# A nanobody against a bacterial SpoVT-AbrB domain-containing protein

The target, a SpoVT-AbrB domain-containing protein: MTSLPSKYMEYFAGTGPKEGSLAVDPGWFQLWAPDEIVGLNESYKVSEYAVGFVGFGSSGGGEMLAFDQLARVFMLPFVGMSPQYARLVAESWDEFVAKIEK

The starting nanobody: QVQLVESGGGLVQAGDSLRLSCAASGLTFSRYAFGWFRQAPGREREFVASILANGRTYYGTDSVKGRFAISRDNAKNTMYLQMNSLKPEDTAVYYCAADVMDRGGTGQIYWGQGTQVTVSS

Backbone model:
Amino acid sequence: MTSLPSKYMEYFAGTGPKEGSLAVDPGWFQLWAPDEIVGLNESYKVSEYAVGFVGFGSSGGGEMLAFDQLARVFMLPFVGMSPQYARLVAESWDEFVAKIEK
Amino acid sequence: QVQLVESGGGLVQAGDSLRLSCAASGLTFSRYAFGWFRQAPGREREFVASILANGRTYYGTDSVKGRFAISRDNAKNTMYLQMNSLKPEDTAVYYCAADVMDRGGTGQIYWGQGTQVTVSS
Repeated sequence: MTSLPSKYMEYFAGTGPKEGSLAVDPGWFQLWAPDEIVGLNESYKVSEYAVGFVGFGSSGGGEMLAFDQLARVFMLPFVGMSPQYARLVAESWDEFVAKIEK
Repeated sequence: QVQLVESGGGLVQAGDSLRLSCAASGLTFSRYAFGWFRQAPGREREFVASILANGRTYYGTDSVKGRFAISRDNAKNTMYLQMNSLKPEDTAVYYCAADVMDRGGTGQIYWGQGTQVTVSS
């Protein structure tokens, strides 16, 4: 199973926003608490429908935010989830955080 | 209390058009993503199309691209699937679905009961 990057854990433990606007698609983010990640990935069957991805959040509008095996950040639709619809959002967690507005 | 109710199915001939509707209640419609799936006898459920809150769309197979169009009317709490140039292989029960992730993180997709579409040659 793909594990969460340590920088994600550090970010979530800090004071940065866990929900807000993004300067790029999908435009909004909502982060899942680390203790919710396993259960939510199981409920959406992420390992079955999107092999190689671990979901960590939502756009609030129907797209899951996920890490791939290289800890790049992608978005995938919840409804119709498949790797073929994965779209790159950021090359790393640090780049994703740099796209958070204010 | 989320309810999704499909309508608009029926028996048509090849080449005809149909518009399916999915009326939603028990949710704040404008905040949710919706989609259509279909299942033919003896086959696994197949993703047809989805539409996100921001209007972005996804389509499943190349065979439905260009013939089917998903849309939403937030004022009527209704999602649609316009199906044109129907073929016998489009015969299936069509289900609408909604993603309710933002309601507390349970990881739940809600499903309608389905509406039958039968396309005869």

Numbering runs sequentially along each chain. The binder's CDR2 lies against the target's Gly61–Gly62 loop and Glu63, its framework covers target Val79, Gly80 and Tyr85, and CDR3 reaches target Phe78 and the helical Tyr44. All structures and outcomes here are computed, not measured at the bench.

## CDR2 and the glycine loop

L52N/Y59H is predicted to raise binding and becomes the current lead. In CDR2, Asn52 trades leucine's packing on target Gly61 and Glu63 for a hydrogen bond to Glu63, a natural partner for an amide. His59 keeps the backbone bond to target Tyr85. Either replacement could be responsible.

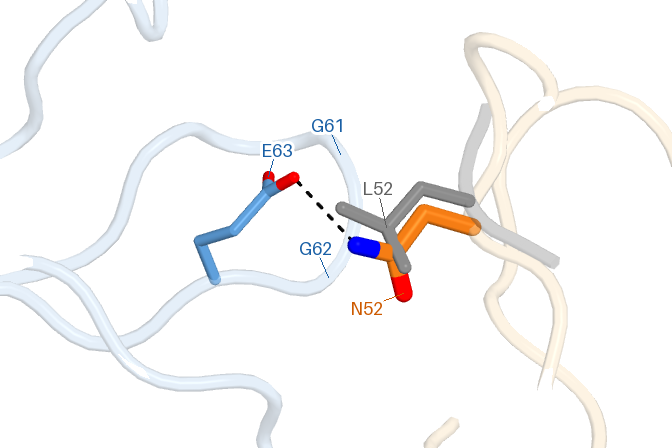
L52N beside target Gly61, Gly62 and Glu63, with the old side chain gray, the new one orange and target residues blue. In every panel, a dashed line is a polar contact in that particular model; some don't hold up in repeat predictions, and the text doesn't count them.

## CDR3 and the helical edge

A33S/T106H is expected to weaken binding, so the lead stands. Ser33 in CDR1, like alanine, only grazes the target's glycine loop, and His106 in CDR3 merely brushes target Leu40 and Tyr44. Binder Gly107 gains a backbone bond to Tyr44, but binder Asp99 stops packing on target Phe78.

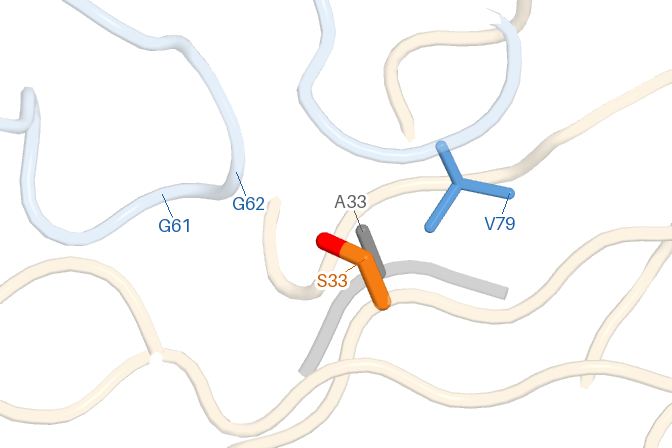
A33S near target Gly61, Gly62 and Val79.

For D99S/G105N, the predicted verdict is an impaired binder. Asp99 hydrogen-bonds to target Tyr44 and packs against it and Phe78; the shorter serine does neither, a plausible cause. Asn105 only skims target Leu40.

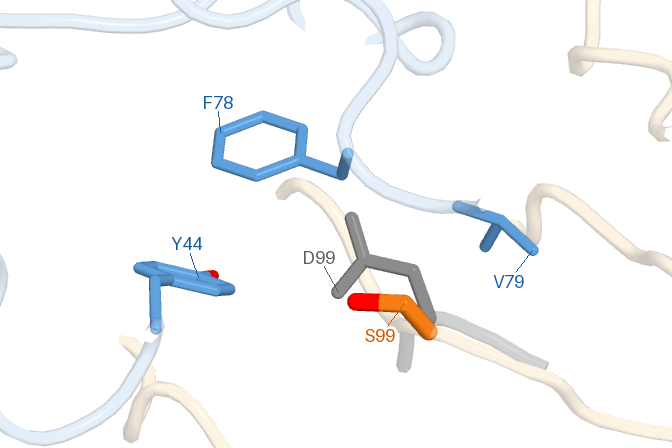
D99S with target Tyr44, Phe78 and Val79.

G104H/Q108V destabilizes the modelled complex. His104 grazes target Leu40 where glycine grazed Glu36, and Val108 stays marginal to target Tyr44. Binder Arg103 even gains a salt bridge to target Glu19, so the contacts don't explain the loss.

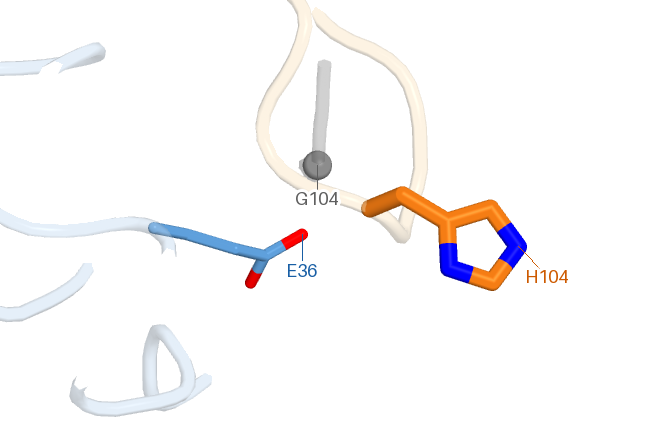
G104H near target Glu36.

With N52H/D99Y/D102Y, the binder is predicted to hold the target much more loosely. His52 exchanges the bond to target Glu63 for bonds to the glycine loop's backbone. Tyr99 still bonds to target Tyr44 and also reaches Gly62, while position 102 remains without a steady partner. Contacts are plentiful, but the added rings may be awkward to accommodate.

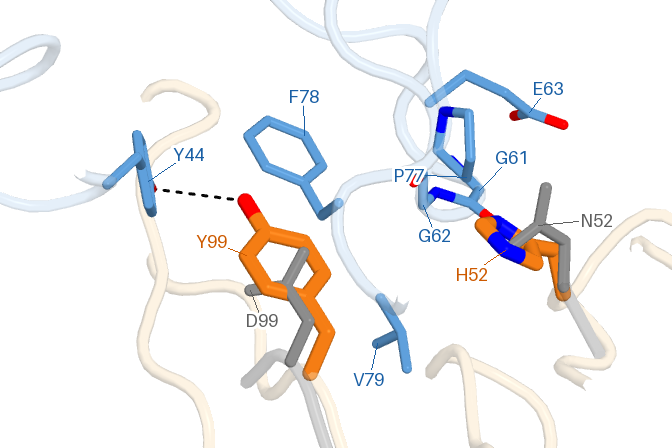
N52H and D99Y with target Tyr44, Gly61, Gly62, Glu63 and Phe78.

## CDR1 and CDR2 over the target's loops

Given A33V/S50L/R56K, predicted binding drops sharply, and no reliable placement of the binder emerges. In the lead, Ser50 bonds to the backbone of target Val79, and Arg56 forms salt bridges with target Asp25 and Glu63. Leucine lacks the hydroxyl, lysine lacks arginine's broad guanidinium, and Val33 adds bulk near Val79. Any could contribute.

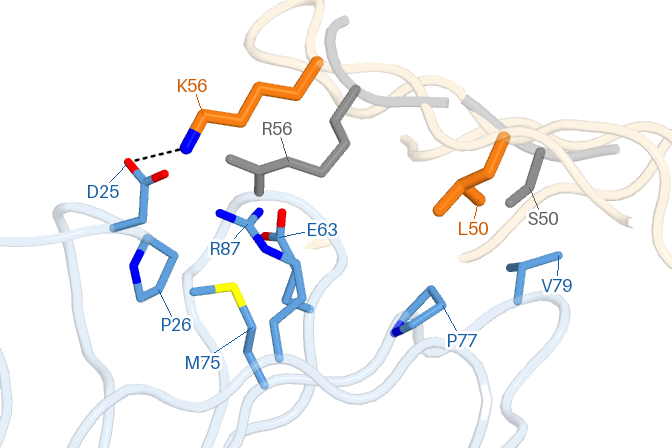
R56K and S50L with target Asp25, Glu63, Val79 and Arg87.

G35I/N54F/G105I also sends predicted binding far down, leaving the docking uncertain. The original residues lightly touch target Val79, Pro26 and the Glu36–Leu40 helix, respectively. Large hydrophobic groups may not fit there, particularly in place of glycines.

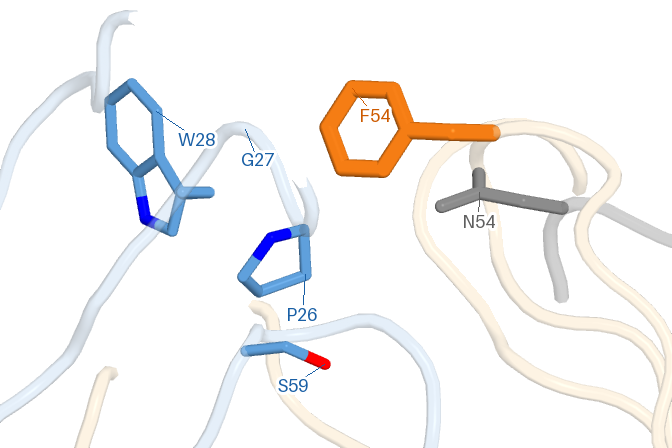
N54F near target Pro26, Gly27, Trp28 and Ser59.

## Around the target's Tyr44 and Tyr85

Q108K/I109L is expected to weaken binding. Late in CDR3, Lys108 loses glutamine's light touch on target Tyr44, and Leu109 grazes only Val79, where isoleucine also reached Tyr44 and Phe78. Binder Asp99 stops packing on Tyr44, suggesting that these neighbors help seat the loop.

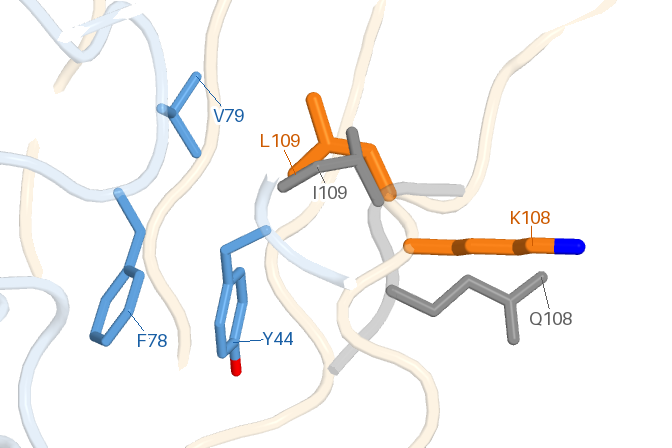
I109L and Q108K near target Tyr44, Phe78 and Val79.

The D99E/D102N/G107N variant comes out as a poorer binder in the prediction. Glu99 keeps the charge and packs on target Phe78 and Val79, but loses the Tyr44 hydrogen bond, perhaps through its extra length. Asn107 packs on Tyr44, and Asn102 finds no lasting partner.

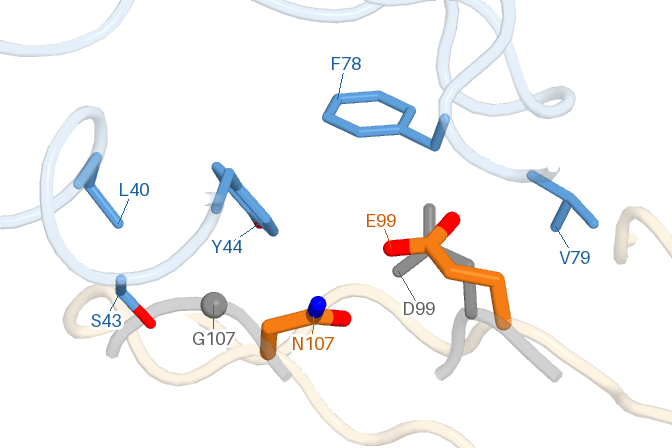
D99E and G107N with target Tyr44, Phe78 and Val79.

F34M/Y58I strongly destabilizes the computed complex. Met34 in CDR1 stays peripheral to target Val79. Ile58 in CDR2 still packs on target Pro77 and Tyr85, but binder Arg56 loses its salt bridge to target Asp25. Tyrosine's flat ring may help position CDR2, though Met34 could also disturb the nanobody's core.

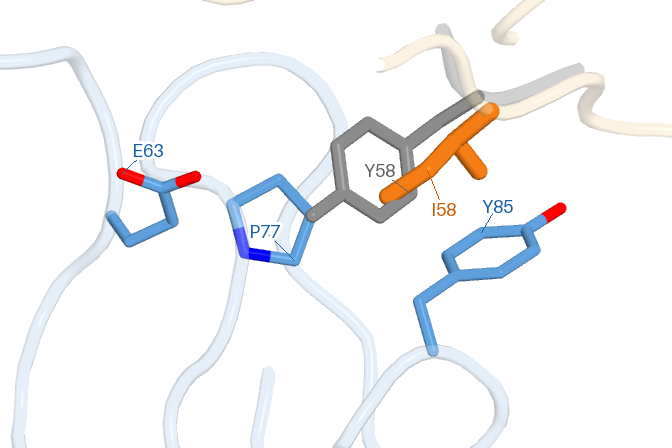
Y58I with target Glu63, Pro77 and Tyr85.

## The middle of CDR3

With M101P/T106D, the binder is predicted to bind about as before, and the lead is unchanged. Pro101 brushes target Tyr44 as methionine does, while Asp106 loses threonine's faint contact with target Leu40 and Ser43. Apparently neither original side chain contributes much.

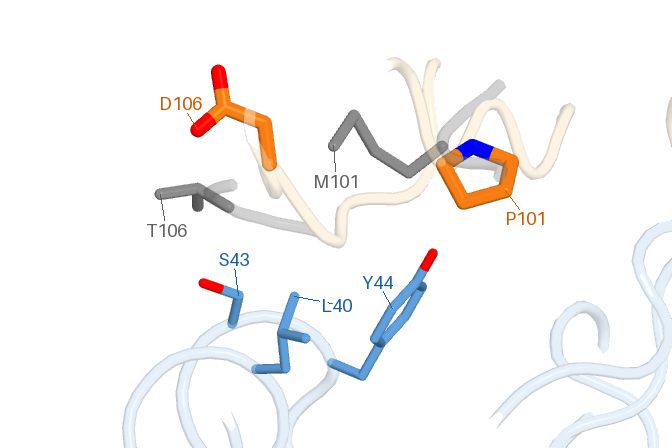
M101P and T106D near target Leu40, Ser43 and Tyr44.

Given A33S/M101Q/T106H, predicted binding rises substantially, making this the current lead. Gln101 hydrogen-bonds to target Ser58 and packs on Phe78. His106 now bonds to target Glu36 and packs on it, Trp32 and Leu40, while Ser33 remains marginal. The backbones of binder Arg103, Gly105 and Gly107 bond to target Gln30, Trp32 and Tyr44, respectively, although binder Ala53 loses its backbone bond to target Gly61.

Only M101Q separates this variant from the weaker A33S/T106H, so glutamine makes the difference in this background. Its amide probably anchors CDR3 where histidine and the backbone can engage.

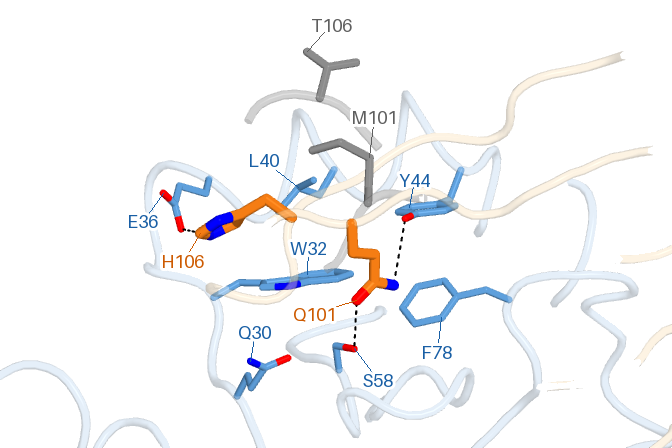
M101Q and T106H with target Trp32, Glu36, Leu40, Ser58 and Phe78.

## Back along the glycine loop

R31K/N52L/A53G lifts predicted binding further and becomes the current lead. Lys31 in CDR1, like arginine, hardly touches target Gly60. The restored Leu52 gives up the hydrogen bond but packs on target Gly62, Glu63 and Pro77. Gly53 and neighboring Asn54 both bond backbone to backbone with target Gly61, though binder His106 loses its Trp32 and Leu40 packing. Removing alanine's methyl may let the loops meet more closely, but no replacement is isolated.

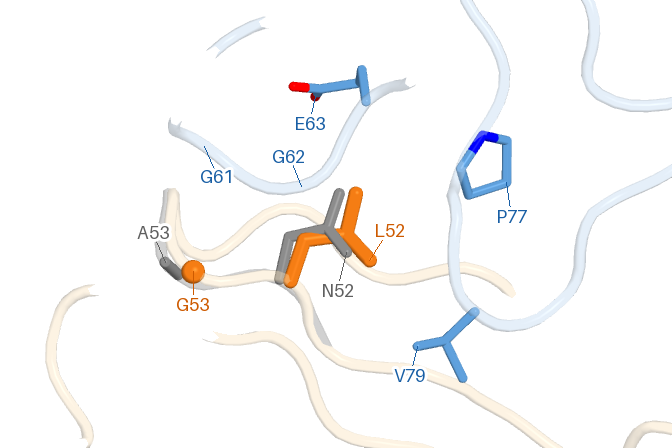
N52L and A53G with target Gly61, Gly62, Glu63 and Pro77.

G53N/Y58W/D99G is expected to weaken binding greatly, and the binder shifts on the target. Asn53 swaps the Gly61 backbone pairing for bonds to target Gly60 and Gly62. The larger Trp58 extends to target Arg87, while binder His59 loses its bond to target Tyr85. Gly99 forfeits the Tyr44 bond and aromatic packing, so several anchors are disturbed together.

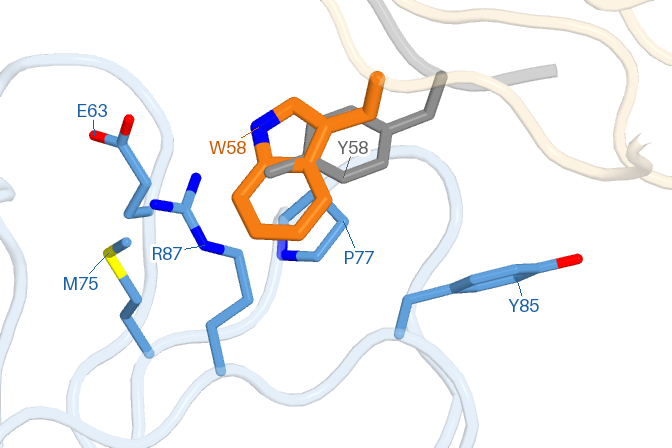
Y58W with target Pro77, Tyr85 and Arg87.

For N54Q/H59L/G107Q, the prediction is a severely impaired binder. The longer Gln54 loses asparagine's bonds to target Gly61 and Glu63, and binder Gly53 lets go of Gly61 too. Leu59 keeps the backbone bond to target Tyr85. Gln107 adds packing on target Tyr44 and Phe78, possibly displacing binder Asp99, whose Tyr44 bond disappears.

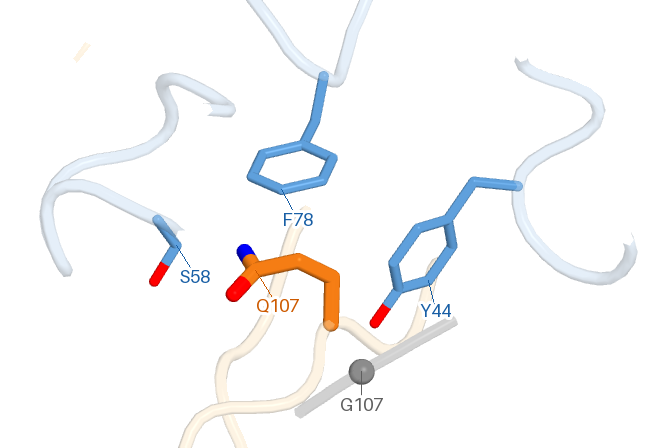
G107Q with target Tyr44, Ser58 and Phe78.

G53Y/R56P/G105I greatly destabilizes the modelled complex, which has no dependable arrangement. Tyrosine and isoleucine replace glycines whose backbones bond to target Gly61 and Trp32, probably crowding both spots. Proline cannot make Arg56's salt bridges to target Asp25 and Glu63.

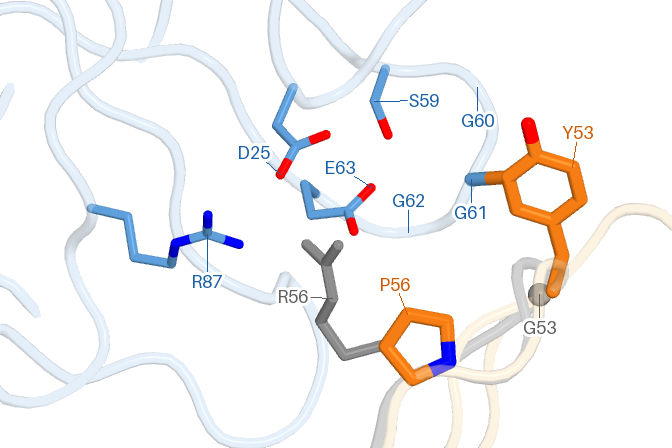
R56P and G53Y with target Asp25, Gly61, Gly62 and Glu63.

## What this target wants

The best design carries R31K/A33S/A53G/Y59H/M101Q/T106H. It has a confidently modelled interface and is predicted to bind far better than the start.

Its sequence: QVQLVESGGGLVQAGDSLRLSCAASGLTFSKYSFGWFRQAPGREREFVASILGNGRTYHGTDSVKGRFAISRDNAKNTMYLQMNSLKPEDTAVYYCAADVQDRGGHGQIYWGQGTQVTVSS

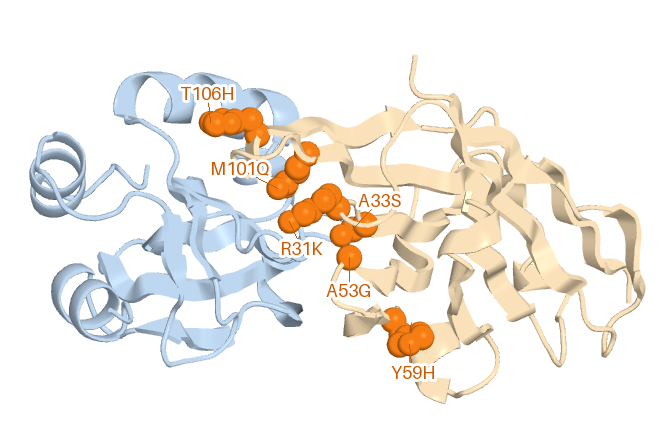
The final complex, with the target pale blue, the binder pale orange and side chains that differ from the start as orange spheres.

The predictions favor a compact CDR2 against the target's glycine loop: leucine or asparagine at 52, a tiny residue at 53 and asparagine at 54. Binder Ser50 supplies a hydroxyl to target Val79, Arg56 a positive charge to Asp25 and Glu63, and Tyr58 a ring against Pro77 and Tyr85. Framework Phe37 and Phe47 cover the adjoining patch, and position 59 bonds through its backbone.

In CDR3, they favor Asp99 against target Tyr44 and Phe78, and a polar Gln101 reaching target Ser58. His106 bonds to target Glu36, but appears in improved designs only alongside Gln101.

They disfavor bulk at binder positions 53, 105 and 107, and replacing Asn54, Arg56, Tyr58 or Asp99, although these replacements always come with others, leaving individual blame uncertain. Extra contacts alone are a poor guide, since several variants gain them and are still predicted to bind more weakly.